# Reviewing a minibinder for the arginine-rich face of YlxR

One arginine, on a loop of a bacterial YlxR domain-containing protein, met the starting minibinder through charge, packing and backbone hydrogen bonding at once. All structures and binding effects described here were computed, and none has been tested by experiment.

Target sequence: MAREHIPSACPEPSSLPGPVRTCVGCRKRAAKNELVRVTVGSDAHGHPAVVPDPAATAPGRGAHLHPTMECYDLAVRRKAFGRALRVTTGLSSAPVGEYLGSADGTAPHPRSTDRDWSSSS

Starting binder, 74 residues: DLAYYIDKLEKALEQKNDEKIEYLVKKILEILKENKGKGGEEDEEDEYDIEYVKIILKEYGIFDRYKKYFEEFQ

Predicted starting complex, target first:
Amino acid sequence: MAREHIPSACPEPSSLPGPVRTCVGCRKRAAKNELVRVTVGSDAHGHPAVVPDPAATAPGRGAHLHPTMECYDLAVRRKAFGRALRVTTGLSSAPVGEYLGSADGTAPHPRSTDRDWSSSS
Amino acid sequence: DLAYYIDKLEKALEQKNDEKIEYLVKKILEILKENKGKGGEEDEEDEYDIEYVKIILKEYGIFDRYKKYFEEFQ
Repeated sequence: MAREHIPSACPEPSSLPGPVRTCVGCRKRAAKNELVRVTVGSDAHGHPAVVPDPAATAPGRGAHLHPTMECYDLAVRRKAFGRALRVTTGLSSAPVGEYLGSADGTAPHPRSTDRDWSSSS
Repeated sequence: DLAYYIDKLEKALEQKNDEKIEYLVKKILEILKENKGKGGEEDEEDEYDIEYVKIILKEYGIFDRYKKYFEEFQ
């Protein structure tokens, strides 16, 4: 006898209970796990900068961003990082941009690792 | 909504439309005052507050023109 009922294991829509944050780039709401946290830190030269916090472990105020160059570029143009982090001095956003560019090729889910050349990061 | 009015304020600032800027500043602060009095859920992740609006106006160099509205907000 076949059991035919709708499986309840299907992914739920984005209305699932859980933490929701607003992307500072596109200003759309999204589940927190769809966004990367950024916070105040220092760049490679020691100047104040926005830095990625993908583990969400850094203390202090943070902001959230879709991990795409599109949303990053919007946030840079709108100066959204400083506004969200309540910093009025100039903040370099380069660490986040480097993180996003680097992360595209190193996602944790399986992808082809066969590369034509060494893409040392 | 607050995000809607902030987006409109940014457009008015780019257009240098002083009448729209003044209206939107007043409207945004009115909404923020209503939210302050209701004490809703709060983590450290309030995206828009009075400091956010002040920073925008300072970036455009016109905060002093509108600061009287912020003094009434407290």

That residue, target Arg86, formed a salt bridge with binder Asp49, hydrogen-bonded to the backbone of binder Asp46 and Glu47, and lay against Tyr52 and Ile55 of the binder's third helix. Nearby, target Arg83 paired with binder Glu10 and Glu59. Each step modified the parent sequence, meaning the best design up to that point.

## Step 1: Ile55Arg

Ile55, which rested against target Arg86 and Thr88, became arginine. The variant was predicted to bind more weakly and was dropped. It had no reliable pose, but a positive charge plausibly suited this arginine-lined patch less well than a hydrocarbon did.

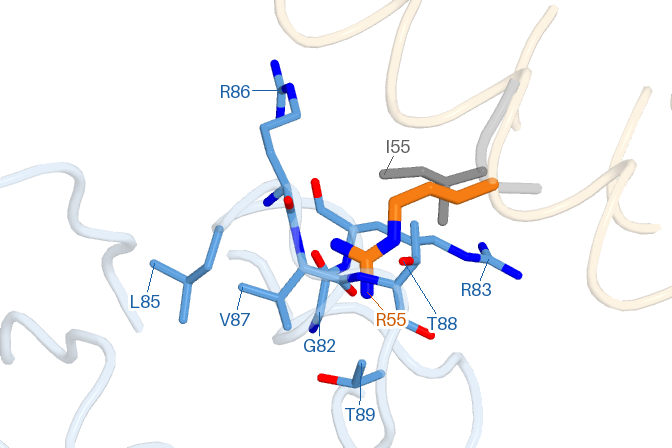
Ile55Arg overlaid on the parent pose near target Arg83, Arg86 and Thr88, with the old side chain gray, the new one orange and target residues blue. In every panel, a dashed line is a polar contact in that particular model; the text goes by what most predictions agree on, which may be fewer bonds.

## Step 2: Glu44Gln + Tyr48His

In the binder's acidic loop, Glu44 had no lasting partner and Tyr48 only grazed target Arg27 and Arg86. Replacing both weakened predicted binding, so the parent sequence stood. The complex could not be modeled with confidence, and the cost may have come from lost charge, a smaller ring or both.

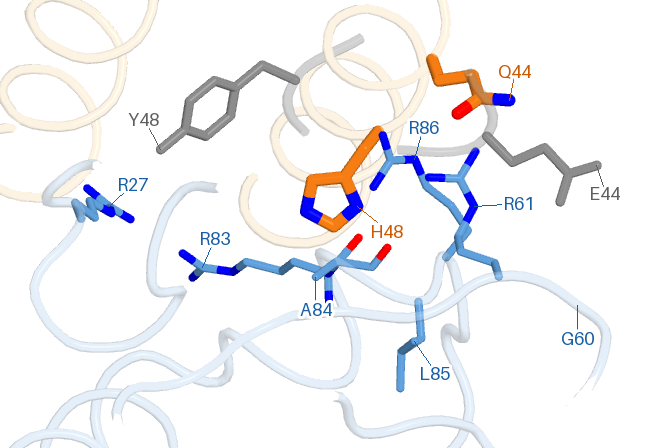
Glu44Gln + Tyr48His overlaid on the parent pose near target Arg27, Arg61 and Arg86.

## Step 3: Glu45Gln

Loop residue Glu45 formed a salt bridge with target Arg21. With glutamine there, the binder was predicted to bind more weakly, and the substitution was discarded. No dependable pose emerged. Glutamine is similar in size but neutral, which suggested that the charge mattered in this parent sequence.

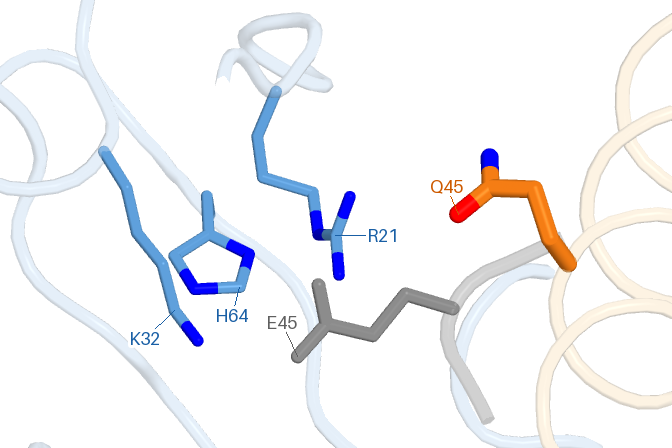
Glu45Gln with target Arg21, Lys32 and His64.

## Step 4: Glu10Met + Glu47Asn + Asp49Glu

Glu10, on the first helix, paired with target Arg27 and Arg83, while Glu47's backbone and Asp49's carboxylate held target Arg86. Weaker binding was predicted, and none of the substitutions was kept. The pose was uncertain; removing one acid and lengthening another may have disturbed the charge pairing.

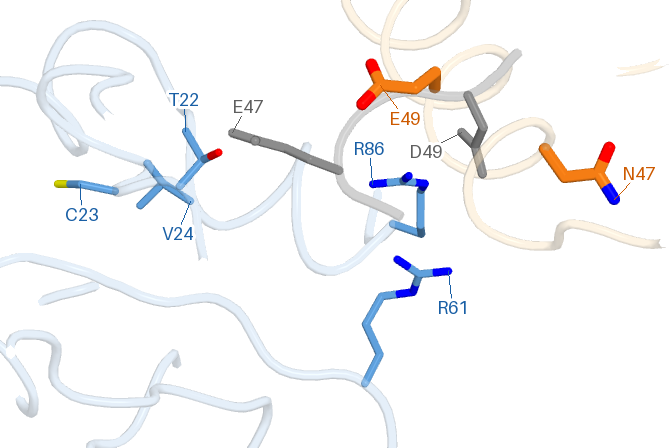
Glu47Asn + Asp49Glu overlaid on the parent pose near target Val24, Arg61 and Arg86.

## Step 5: Glu45Leu

Leucine replaced the glutamate paired with target Arg21. This variant was also predicted to bind more weakly and was set aside. It could not be placed reliably, though loss of the charge pair was again a reasonable explanation.

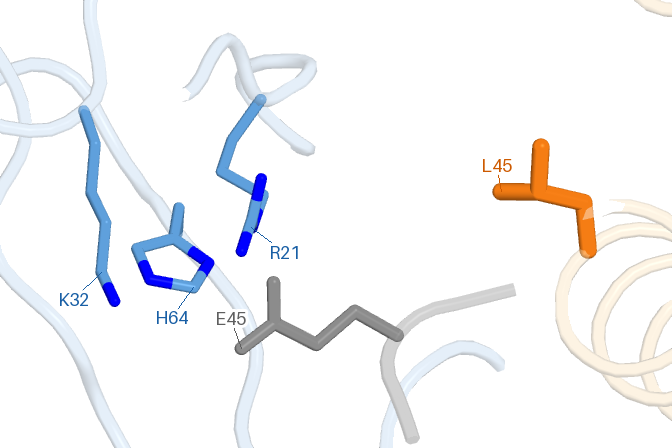
Glu45Leu overlaid on the parent pose near target Arg21, Lys32 and His64.

## Step 6: Ala3Phe + Glu47Pro

Ala3, on the first helix, had no steady contact, and Glu47 reached target Arg86 through its backbone. The variant was predicted to bind far more tightly and became the parent sequence.

Phe3 lay against target Arg27. Pro47 kept the backbone hydrogen bond and nestled against target Val24 and Ala84. Binder Tyr48 gained packing with target Thr22, while binder Tyr52 left target Arg86. Added nonpolar contact and a stiffer loop probably helped, although neither substitution was tested alone.

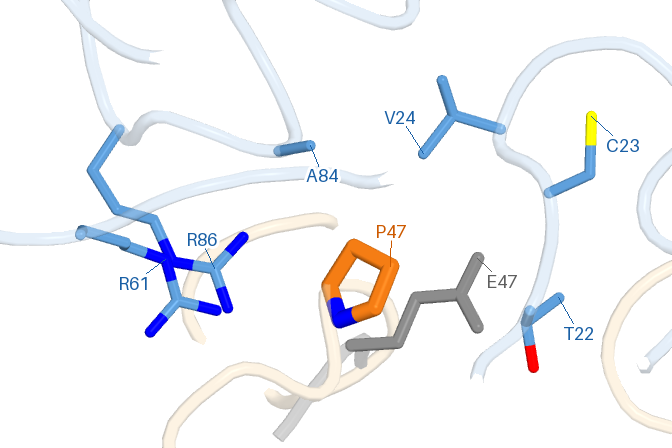
Glu47Pro with target Val24, Ala84 and Arg86.

## Step 7: Glu59Asn

Glu59, on the third helix, lay along target Arg83 and formed a salt bridge with it. Asparagine made predicted binding much tighter and was carried forward. It hydrogen-bonded to the same arginine, and binder Glu10 gained a salt bridge with target Lys79. The shorter, neutral side chain may have let the surrounding charges pair more favorably.

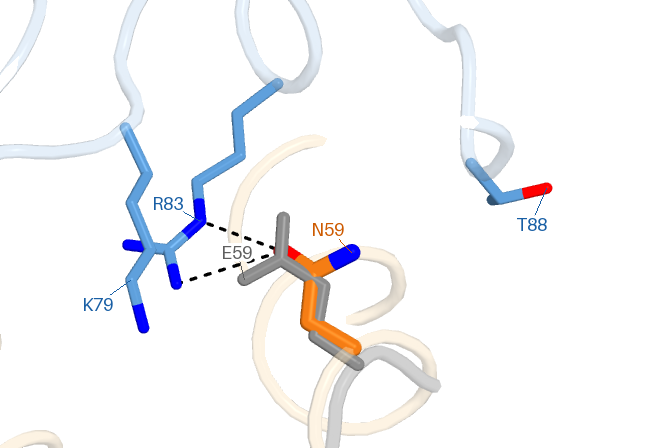
Glu59Asn with target Lys79, Arg83 and Thr88.

## Step 8: Glu45Pro

By now Glu45 paired with target Arg37 and hydrogen-bonded to the backbone of target Gly62. The proline variant was predicted to bind more weakly and was not retained. Pro45 found no stable partner, and binder Pro47 slipped off target Val24. Beyond removing polar contacts, proline may have restricted the backbone unfavorably here.

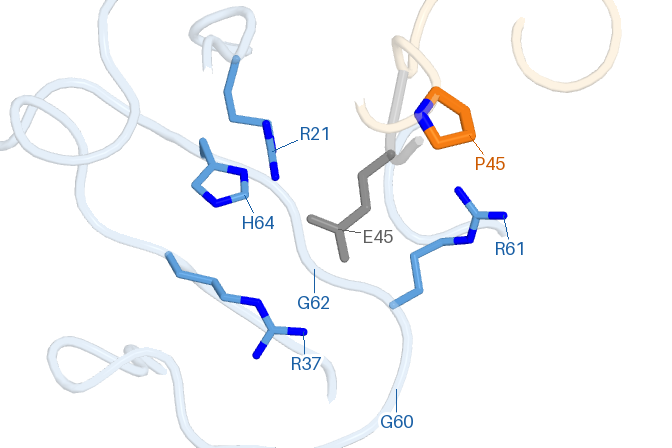
Glu45Pro with target Arg37, Arg61 and Gly62.

## Step 9: Glu45Gln

Glutamine was tried again, now replacing a glutamate that engaged target Arg37 and Gly62. Predicted binding was about the same, and Glu45 stayed. Gln45 merely brushed target Arg21, and binder Pro47 lost target Val24, so the contacts did not explain the tolerance. Compared with step 3, the interface may have depended less on this charge.

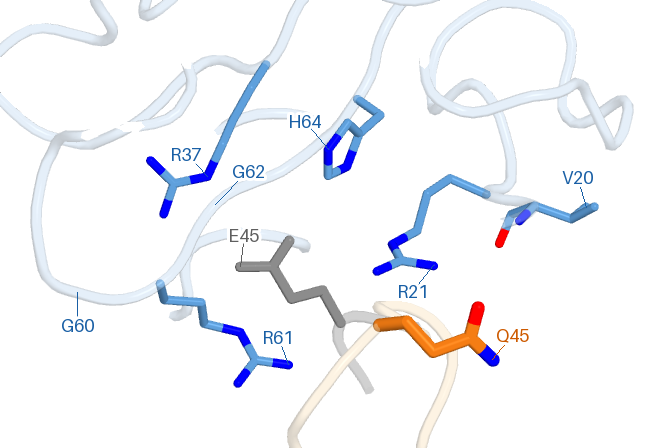
Glu45Gln with target Arg21, Arg37 and Gly62.

## Step 10: Glu45Ser + Asn59Glu

Glu45 held target Arg37 and Gly62, and Asn59 hydrogen-bonded to target Arg83. With both replaced, the binder was predicted to bind far more weakly, leaving the parent sequence unchanged. Ser45 touched target Arg21, and Glu59 recovered its old salt bridge. Reversing step 7 was the likely cost, although serine may have contributed.

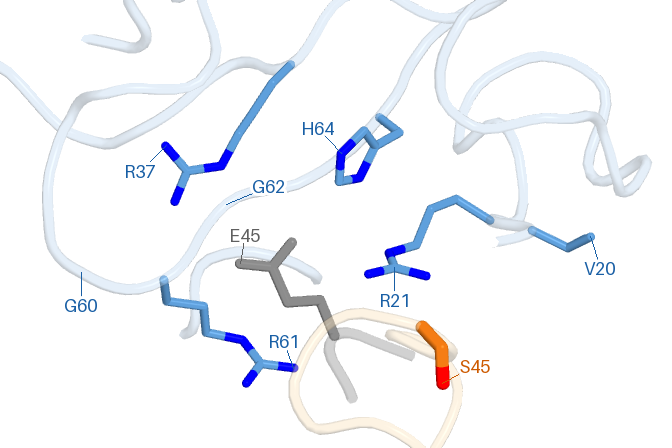
Glu45Ser with target Arg21, Arg37 and Gly62.

## Step 11: Asp49Gln

Asp49 supplied the loop's salt bridge to target Arg86. Glutamine alone weakened predicted binding sharply and was rejected. No trustworthy pose remained, suggesting that a short, charged side chain here helped anchor the loop.

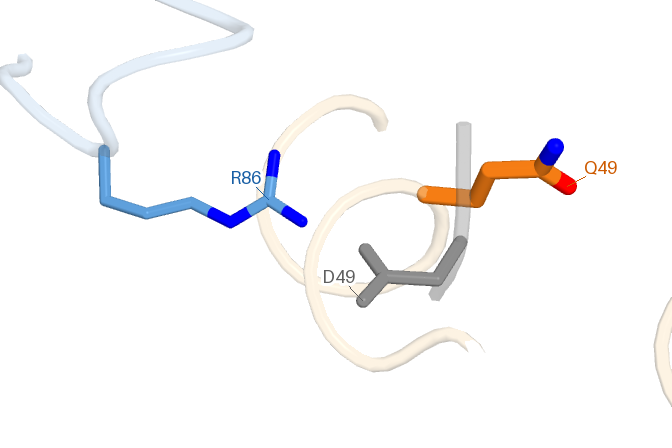
Asp49Gln overlaid on the parent pose beside target Arg86.

## Step 12: Lys58Thr

Lys58, on the third helix, leaned on target Thr88. The threonine variant was predicted to bind about as tightly, and lysine was retained. Thr58 made the same contact, which apparently required neither length nor positive charge.

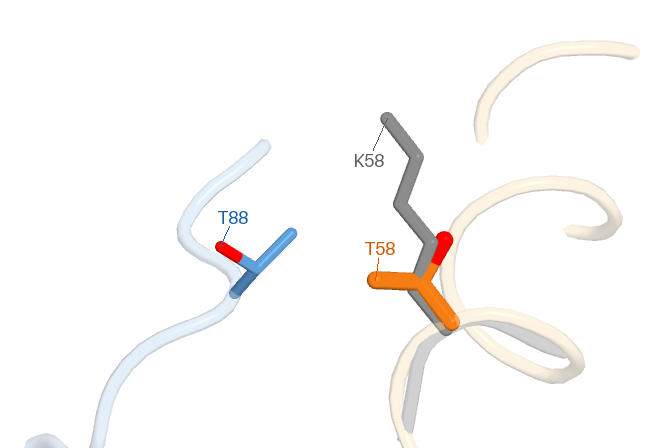
Lys58Thr with target Thr88.

## Step 13: Phe3Asp + Asp46Trp + Tyr48Val

Phe3 and Tyr48 rested on target Arg27 and Thr22, respectively, while Asp46 skimmed target Arg61 and Arg86. The combination was predicted to bind much more weakly and went no further. Its placement was unreliable; losing the aromatic contacts or crowding the loop with tryptophan could have been responsible.

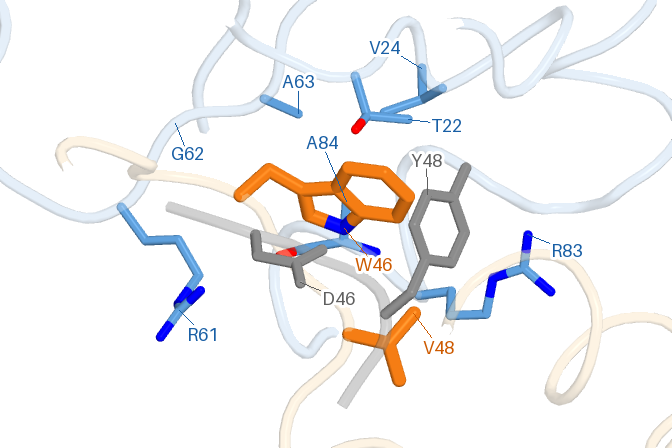
Asp46Trp + Tyr48Val with target Thr22, Val24 and Arg61.

## Step 14: Lys38Gln + Asp43Glu + Ile56Met

Lys38, on the second helix, had no persistent contact, loop residue Asp43 just reached target Val20 and Arg21, and Ile56 sat against target Arg83. Predicted to bind more tightly, this variant became the parent sequence.

Glu43 packed against target Arg21 and Thr22, hydrogen-bonded to that threonine's side chain and backbone, and paired with target Arg29. Gln38 still had no steady partner, and Met56 stayed on target Arg83. Elsewhere, binder Glu45 settled against target Arg61, binder Asp46's backbone bonded to target Arg86, and binder Tyr48 bonded to the backbone of target Val24, while binder Tyr52 lost target Ala84. Glutamate's longer reach was a plausible explanation, but no substitution was isolated.

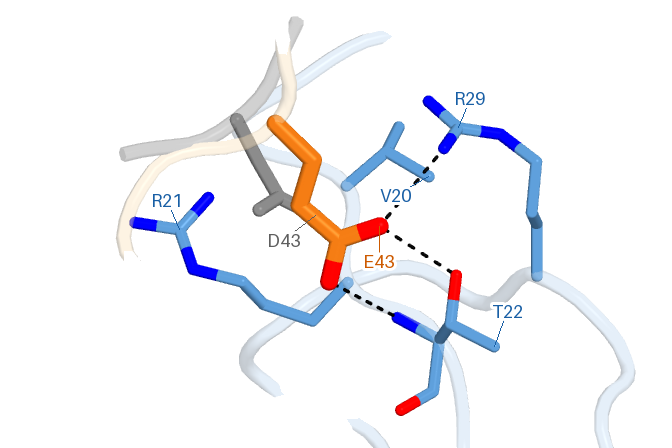
Asp43Glu with target Val20, Arg21, Thr22 and Arg29.

## Step 15: Glu45Ile + Ile55Leu

Glu45 contacted target Arg61 and Gly62, and Ile55 fitted among target Arg83, Arg86 and Thr88. Much weaker binding was predicted, so neither substitution was kept. The pose was unresolved. Isoleucine's side chain could not replace glutamate's hydrogen bond, and leucine's different branching may have fitted poorly.

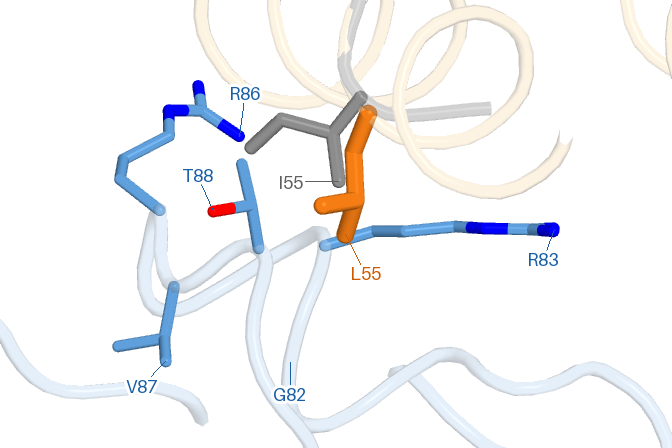
Ile55Leu overlaid on the parent pose near target Arg83, Arg86 and Thr88.

## Step 16: Asp7Pro + Glu45Asp + Met56Ile

Asp7 formed a salt bridge with target Arg27, Glu45 met target Arg61 and Gly62, and Met56 lay on target Arg83. The variant was predicted to bind far more weakly and was dropped.

Pro7 scarcely reached its arginine, and binder Glu10 and Tyr60 both lost target Lys79. Asp45 and Ile56 preserved their positions' contacts, with Asp45 adding a salt bridge to target Arg61. Distortion of the first helix by proline was therefore a likely, though unproven, cause.

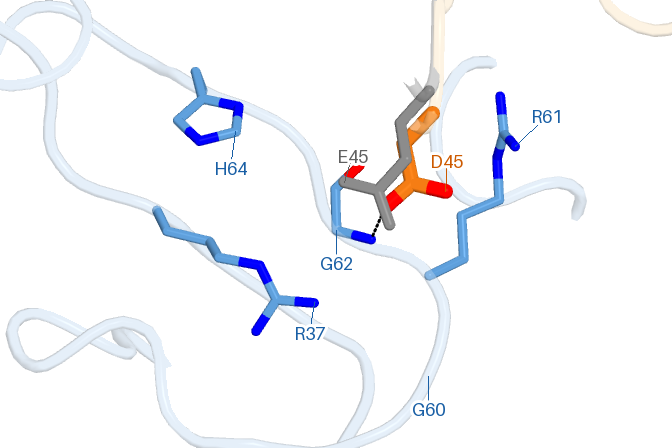
Glu45Asp with target Arg37, Arg61 and Gly62.

## Step 17: Phe3Asp + Pro47Ala + Ile55Gln

Phe3 covered target Arg27, Pro47 engaged target Val24, Ala84 and Arg86, and Ile55 spanned target Arg83, Arg86 and Thr88. Predicted binding fell steeply, and the parent sequence stood.

Asp3 still touched target Arg27, but Ala47 made only glancing contacts and Gln55 kept only target Arg83. Binder Glu43 lost its hydrogen bonds to target Thr22, and binder Glu45 left target Arg61. New contacts from binder Ile6 to target Arg27 and binder Asp7 to target Arg78 apparently could not offset the looser fit.

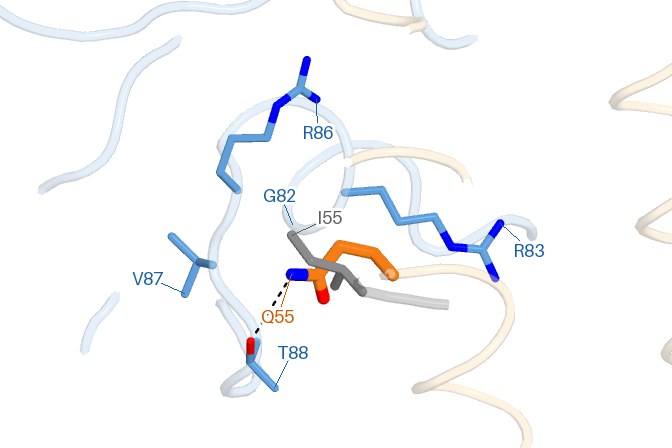
Ile55Gln with target Arg83, Arg86 and Thr88.

## Step 18: Glu10Asp + Glu51Ser + Asn59Glu

Glu10 bridged target Lys79 and Arg83, Glu51 on the third helix rested against target Arg86, and Asn59 bonded to target Arg83. This set was predicted to bind far more weakly and was not adopted.

Asp10 reached only target Arg83, Ser51 kept its packing, and Glu59 again formed its salt bridge. Binder Glu45 lost target Arg61 and Gly62. Restoring Glu59 probably hurt, given step 7, and the shorter acid at position 10 may have added to the loss.

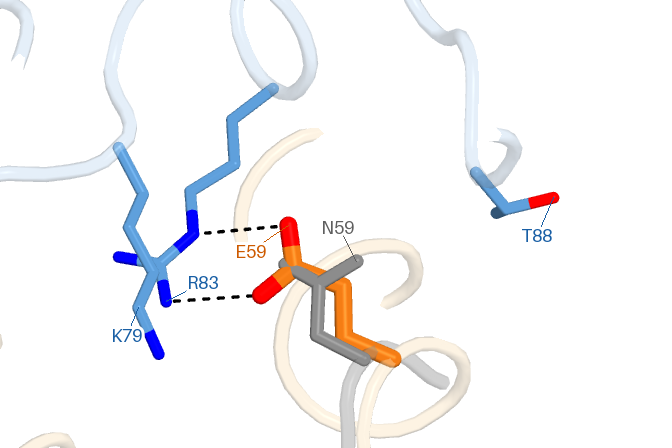
Asn59Glu with target Lys79, Arg83 and Thr88.

## Ala3Phe + Lys38Gln + Asp43Glu + Glu47Pro + Ile56Met + Glu59Asn

The best design came from step 14. It had a confidently modeled interface and was predicted to bind far more tightly than the starting binder.

Final sequence: DLFYYIDKLEKALEQKNDEKIEYLVKKILEILKENKGQGGEEEEEDPYDIEYVKIMLKNYGIFDRYKKYFEEFQ

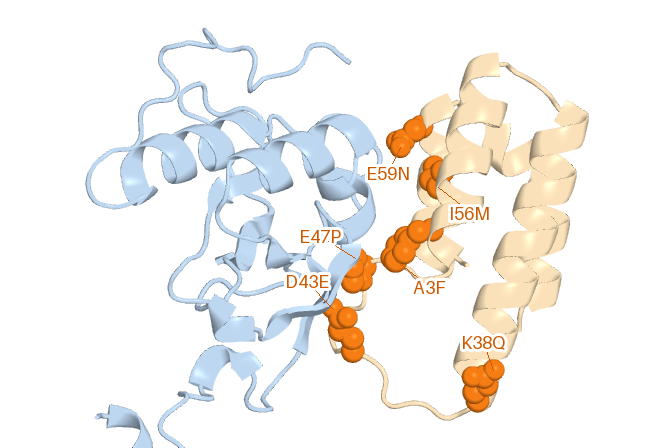
The final complex, with the target pale blue, the binder pale orange and side chains that differ from the start as orange spheres.

The predictions favored well-placed acids supported by nonpolar packing. Binder Asp49 against target Arg86 had the clearest support among the acids, while binder Asp7, Glu10 and Glu43 served target Arg27, Lys79 with Arg83, and Arg29, respectively. Favored packing came from an aromatic ring at binder position 3, proline at 47, tyrosine at 48 and isoleucine at 55, although most of that evidence involved combined substitutions. Position 59 preferred neutral asparagine, and position 58 tolerated threonine.

The models argued against arginine at binder position 55, glutamine at 49, proline or hydrophobic residues at 45 and, less directly, proline within the first helix. They also disfavored glutamate at 59: even on this basic surface, a salt bridge did not always mean tighter predicted binding.